Biochemist: What are we starting from?

The target, a bacterial ferritin-like diiron domain-containing protein: MGTTGRAVVDLNVEELIADLRRAYLDELLAFYSYWITAAVAEGFHGEELAEHFKEEAAEELGHARKLAERILELGGNPVVHPKEWEAGAHAPWTAPRANWADADGMIQDQIKAEAGAIRAYNALAKKTFGKDPITYKLATELLEDEVGHEEFLENLLGPQRK

The starting minibinder: GDDDDDDDEEEEFLFDKIFGLTKQLLRAIKEGDKDKASKILEEFAKTVEKLKDIDVQFVFYYMMIFFLEHKGLDDLVVKLYEEMAKAY

Predicted complex (target, then binder):
Amino acid sequence: MGTTGRAVVDLNVEELIADLRRAYLDELLAFYSYWITAAVAEGFHGEELAEHFKEEAAEELGHARKLAERILELGGNPVVHPKEWEAGAHAPWTAPRANWADADGMIQDQIKAEAGAIRAYNALAKKTFGKDPITYKLATELLEDEVGHEEFLENLLGPQRK
Amino acid sequence: GDDDDDDDEEEEFLFDKIFGLTKQLLRAIKEGDKDKASKILEEFAKTVEKLKDIDVQFVFYYMMIFFLEHKGLDDLVVKLYEEMAKAY
Repeated sequence: MGTTGRAVVDLNVEELIADLRRAYLDELLAFYSYWITAAVAEGFHGEELAEHFKEEAAEELGHARKLAERILELGGNPVVHPKEWEAGAHAPWTAPRANWADADGMIQDQIKAEAGAIRAYNALAKKTFGKDPITYKLATELLEDEVGHEEFLENLLGPQRK
Repeated sequence: GDDDDDDDEEEEFLFDKIFGLTKQLLRAIKEGDKDKASKILEEFAKTVEKLKDIDVQFVFYYMMIFFLEHKGLDDLVVKLYEEMAKAY
């Protein structure tokens, strides 16, 4: 724990830790959603989808690591039992569709999850701007990544608008 | 080696193996083959054990527990806890 590093944060640090833990649980559920969806994906383009979602899962795990490190720096505890993950996160787990060949539906579900992540990191960035430069930097880096994830998924879905 | 690149390559290899085991497990579950699923969970736990970062090990264990509980596969949850106990 960084005593001075905690003391210079111009926010209620316990509330900040709670916000970071919520984001941390979001990332664990996102890692899980991508990993399991990648593992079940079948049918036309299912193998290509699986490879993309496996890569996305790895990135979300990297996000979770960065959030856990920040929580620890602030004197918090990132450990949460899996039964409590959904209650502690912003949104419940995005389960893969029952039709494992419904790649478009799976992509659409993950776009919705990424939109939620974008809103959450944007809010964290606004909350920390000028008050905690370290968390602000983390929030904007993760926001940038989630915006890229949304754009990537939208491109995979392609012209299937309507 | 002493830099992050070597650790990333080993982690990527183990991630690929864990991913393959996850696919095999989900197929065994879909087919209703509990004996096969149980054997795959053993190999899953043994592979996760090889990850250098213990926090990442627990992320994979907890992910699998969460999935199995969400599917109502309590026998397999117990099996995974038993395999974890052997590792620790």

Structural biologist: The binder's first and third helices lie against a largely helical surface. The first covers target Trp35, Ala39 and Val40, while the third meets target Phe31, Tyr32 and Pro82. All structures and outcomes here are a model's predictions, not measurements.

Biochemist: Does the first step, Lys23→Pro in the binder, give stronger binding?

Structural biologist: No, it is predicted to be far weaker. Lys23 rests against target Ala39, but with proline the model cannot place the binder confidently. Proline lacks a backbone NH and probably disrupts the first helix.

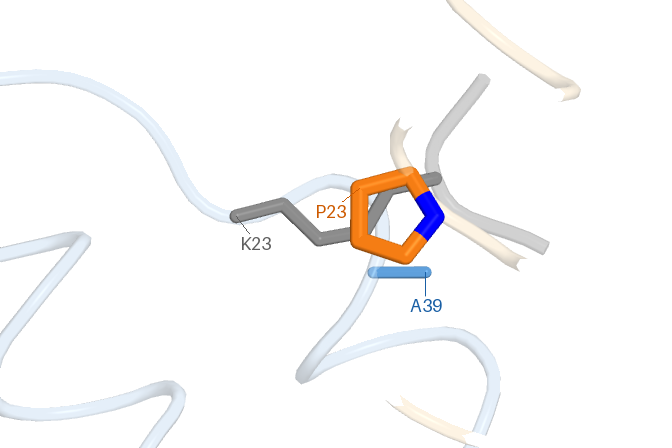
Lys23→Pro beside target Ala39, with the old side chain gray, the new orange and target residues blue. Dashes in these pictures mark polar contacts in a single prediction; the description keeps to bonds found in a majority of the models.

Biochemist: Is binding lost with Thr22→Met?

Structural biologist: Yes, predicted binding declines sharply. Thr22, in the first helix, hydrogen-bonds to target Trp35 and touches Ala39. Methionine reaches Trp35 and Ile36 but cannot keep that bond, and binder Met63 loses its backbone hydrogen bond to target Tyr32. The site seems to suit something small and polar.

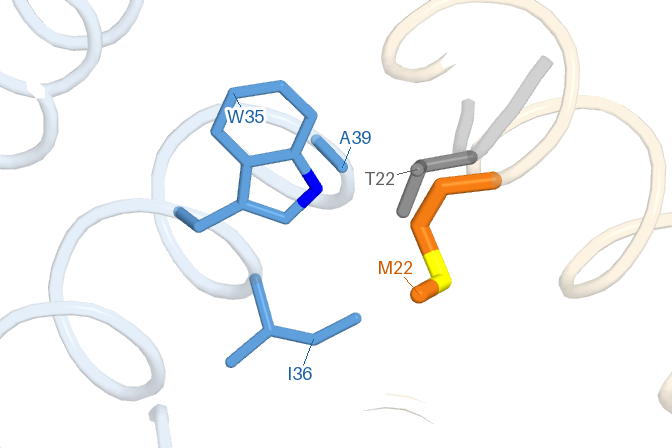
Thr22→Met with target Trp35, Ile36 and Ala39.

Biochemist: What does Phe60→His do to affinity?

Structural biologist: It lowers it, the model predicts. From the third helix, Phe60 spans target Phe31 and Trp35, whereas histidine keeps only Trp35. A smaller, polar ring probably suits this aromatic patch less well.

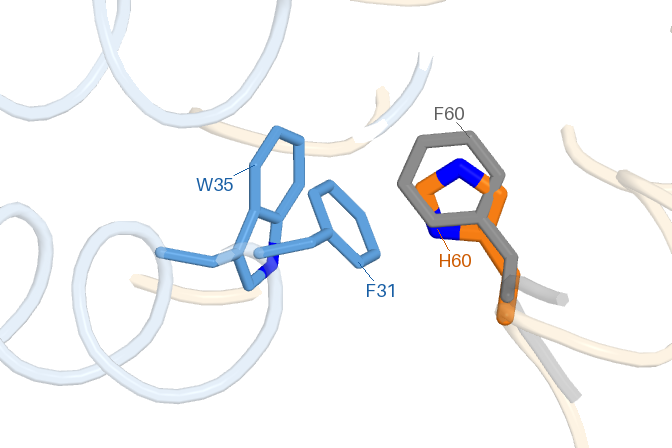
Phe60→His with target Phe31 and Trp35.

Biochemist: How does Phe19→Tyr compare with the parent?

Structural biologist: It falls short in predicted affinity. Tyrosine retains this first-helix position's contacts with target Trp35, Ala38, Ala39 and Lys54, and even adds a hydrogen bond to Ala38's backbone. The contacts don't explain the decline, though removing water from the hydroxyl may cost more than the bond repays.

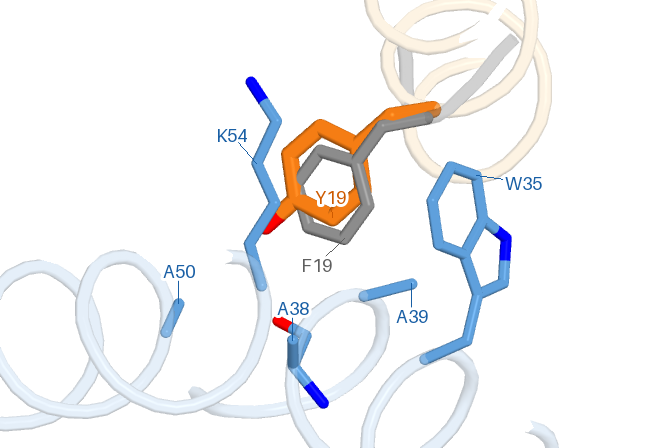
Phe19→Tyr with target Trp35, Ala38, Ala39 and Lys54.

Biochemist: Is Glu10→Lys a stronger binder?

Structural biologist: Yes, it is predicted stronger and becomes the parent. Neither side chain at this first-helix position steadily touches the target. Elsewhere, binder Asp53 gains contact with target Arg65 and Asp55 forms a salt bridge to it, while Phe15 leaves target Leu61 and Met63 loses its backbone bond. Any benefit looks indirect, perhaps from easing repulsion in the binder's very acidic opening stretch.

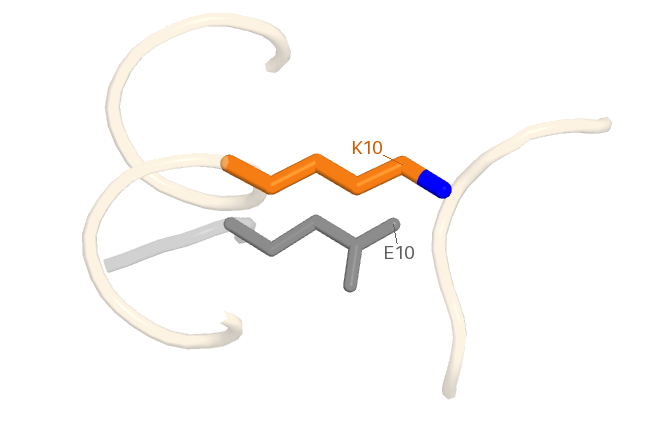
Glu10→Lys, with no target residue close enough to draw.

Biochemist: Does Lys34→Phe cost any binding?

Structural biologist: Yes, binding is expected to decline. Neither residue makes steady target contact from the second helix, yet the new Asp53 and Asp55 contacts with target Arg65 disappear. Why is unclear.

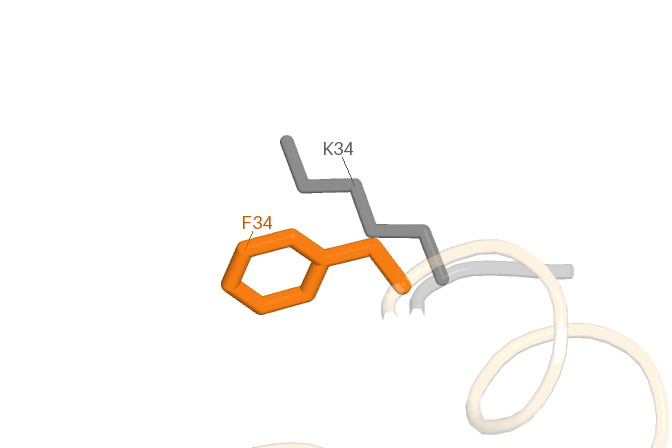
Lys34→Phe, with no target residue close enough to draw.

Biochemist: What happens to affinity with Phe19→Ser?

Structural biologist: The prediction drops steeply. Of the ring's partners, serine keeps only target Trp35, and binder Phe15 and Lys30 lose contacts too. It is probably too small to fill the space.

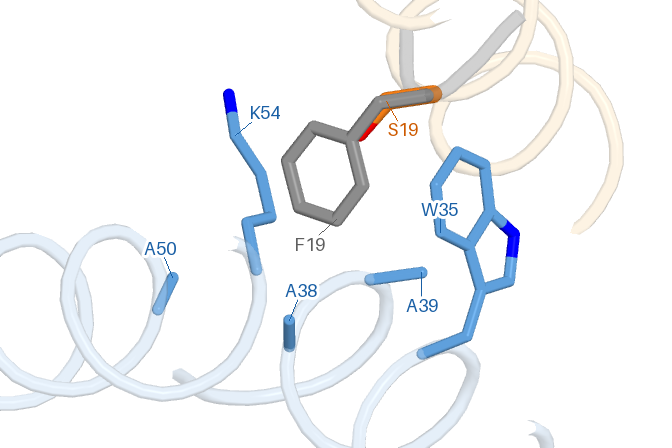
Phe19→Ser with target Trp35, Ala38, Ala39 and Lys54.

Biochemist: How does Phe60→Leu measure up to the parent?

Structural biologist: It falls far short in the predictions. Leucine holds target Phe31 but loses Trp35, and binder Phe15, Thr22 and Asp53 each shed a contact. Taken with histidine, this suggests the site needs a ring both broad and nonpolar.

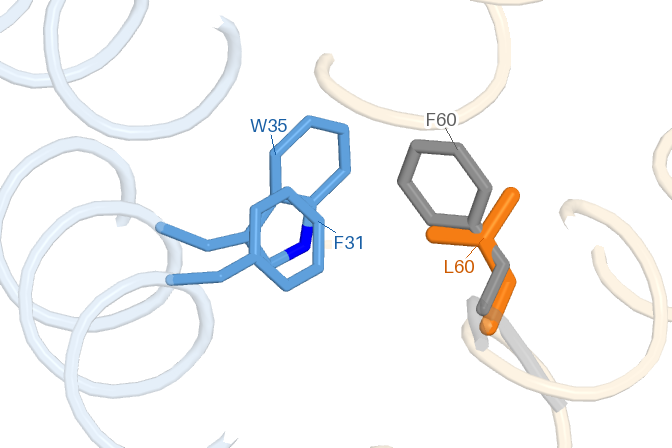
Phe60→Leu with target Phe31 and Trp35.

Biochemist: Does Phe19→Asp bind more tightly?

Structural biologist: No, the model expects far weaker binding and finds no reliable arrangement for the complex. Aspartate removes the ring and would put a charge against target Trp35 and two alanines, which nearby Lys54 apparently cannot offset.

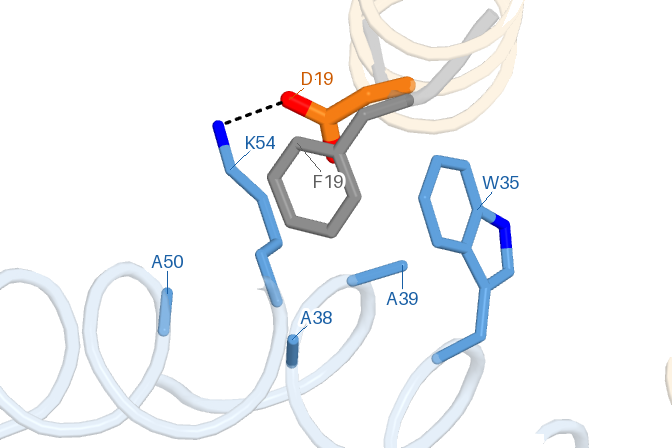
Phe19→Asp with target Trp35, Ala38, Ala39 and Lys54.

Biochemist: Is binding lost with Leu26→Glu?

Structural biologist: Yes, the predicted loss is large. Leu26, in the first helix, nestles against target Ile36, Ala39 and Val40, while glutamate retains just Val40. Those hydrocarbon side chains offer a carboxylate no partner, which likely accounts for it.

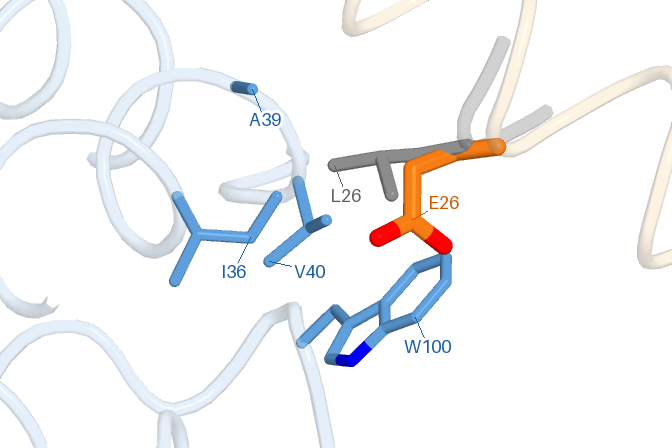
Leu26→Glu with target Ile36, Ala39, Val40 and Trp100.

Biochemist: What does Phe67→Met do to affinity?

Structural biologist: It raises predicted affinity, so this swap joins Lys10 in the parent. Phe67, in the third helix, touches target Tyr32 and Ile36. Methionine touches only Tyr32, and binder Leu26 loses target Ala39. Fewer contacts hardly explain a gain, but a flexible chain may fit more comfortably.

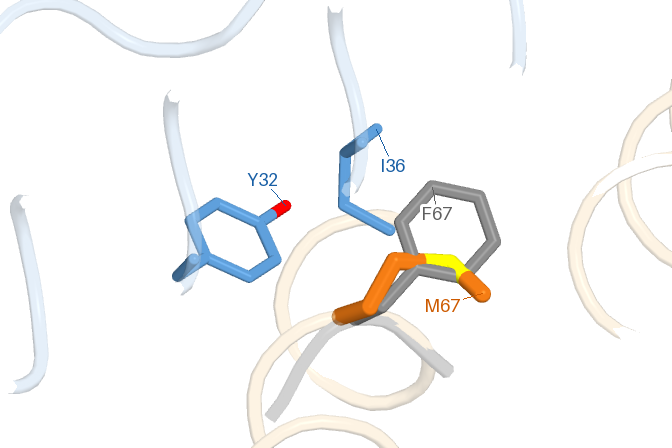
Phe67→Met with target Tyr32 and Ile36.

Biochemist: How does Tyr62→Asp compare?

Structural biologist: It closely matches the parent in the predictions and isn't kept. Both residues reach from the third helix to target Pro82 and Trp85, though binder Met63 slips off target Ile36. This ring appears dispensable.

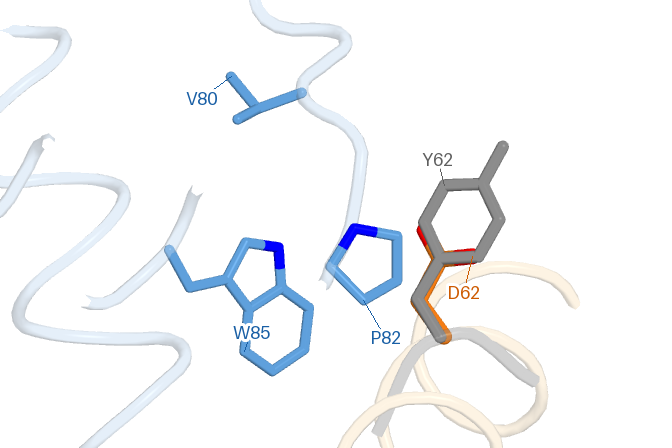
Tyr62→Asp with target Val80, Pro82 and Trp85.

Biochemist: Is Asp53→Asn stronger than the parent?

Structural biologist: No, it is predicted to be equivalent, so the parent stands. In the parent, this loop aspartate forms a salt bridge with target Arg65. Asparagine keeps the contact without the charge, suggesting that bridge adds little.

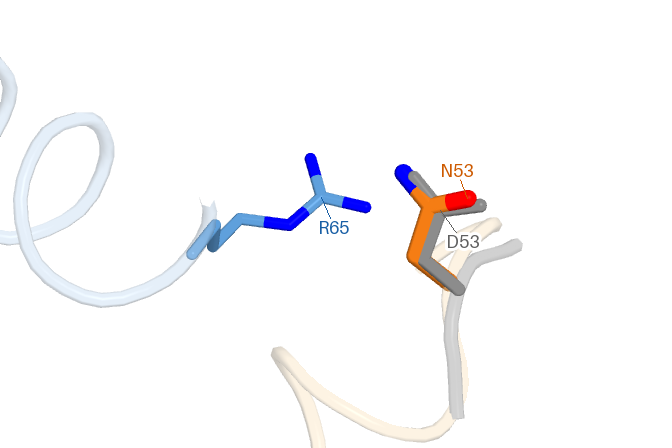
Asp53→Asn with target Arg65.

Biochemist: Do we lose binding with Met67→Tyr?

Structural biologist: Yes, modelled binding declines. Tyrosine keeps target Tyr32 and regains Ile36. Binder Lys30 gains a salt bridge to target Glu42, but binder Glu69 and Tyr81 lose their links to target Lys83 and His81. Both rings tried here trail methionine, so rigid bulk may be the problem.

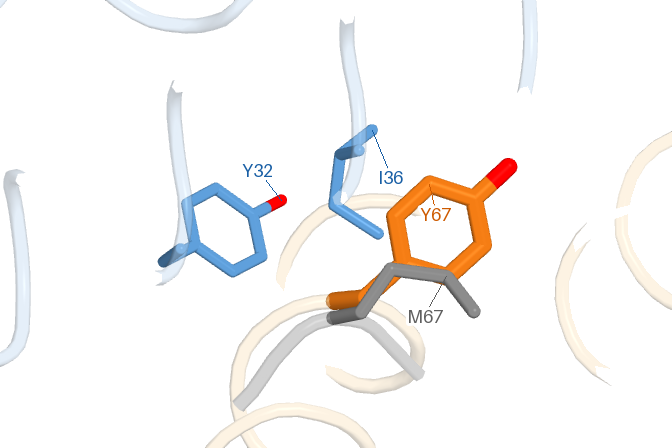
Met67→Tyr with target Tyr32 and Ile36.

Biochemist: What does Val59→Ile do to affinity?

Structural biologist: Nothing meaningful: predicted affinity holds steady, and valine stays. Either residue sits in the third helix against target Leu28, Phe31 and Leu61, so the extra carbon seems tolerated without adding anything.

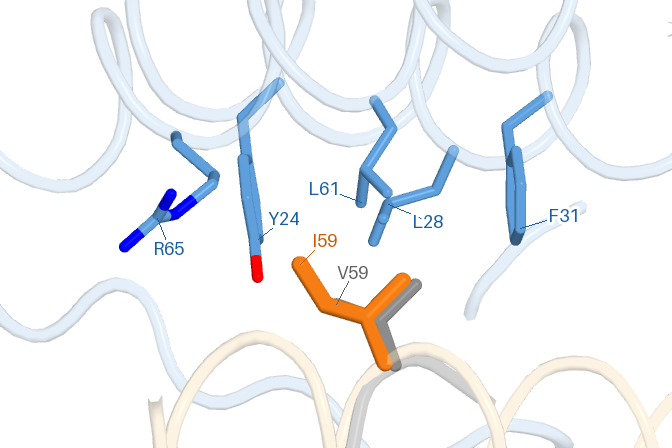
Val59→Ile with target Leu28, Phe31 and Leu61.

Biochemist: Which design comes out best overall?

Structural biologist: The one carrying Glu10→Lys + Phe67→Met. It is predicted to bind far better than the start, with a confidently modelled interface.

Its sequence: GDDDDDDDEKEEFLFDKIFGLTKQLLRAIKEGDKDKASKILEEFAKTVEKLKDIDVQFVFYYMMIFMLEHKGLDDLVVKLYEEMAKAY

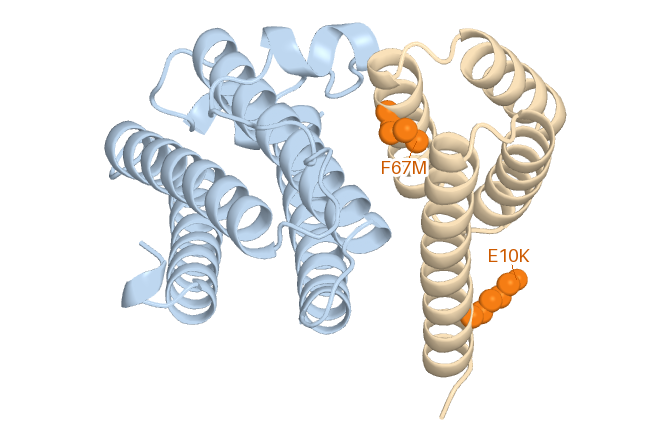
The final complex, with the target pale blue, the binder pale orange and the changed side chains as orange spheres.

Biochemist: So what does this target want from a binder?

Structural biologist: The predictions favor close, mostly nonpolar packing around target Trp35. On the binder, that means phenylalanine at 19 and 60, a small hydrogen-bonding threonine at 22, and leucine at 26 against target Ile36 and Val40. Binder Met63 and Phe66 also make broad contact, but are untested. Methionine does better than a ring at 67, and lysine better than glutamate at 10, while 53, 59 and 62 each tolerate the swap tried.

The predictions argue against proline at 23, methionine at 22, phenylalanine at 34, negative charge at 19 or 26, and smaller or more polar replacements for Phe19 and Phe60, even one that adds a hydrogen bond.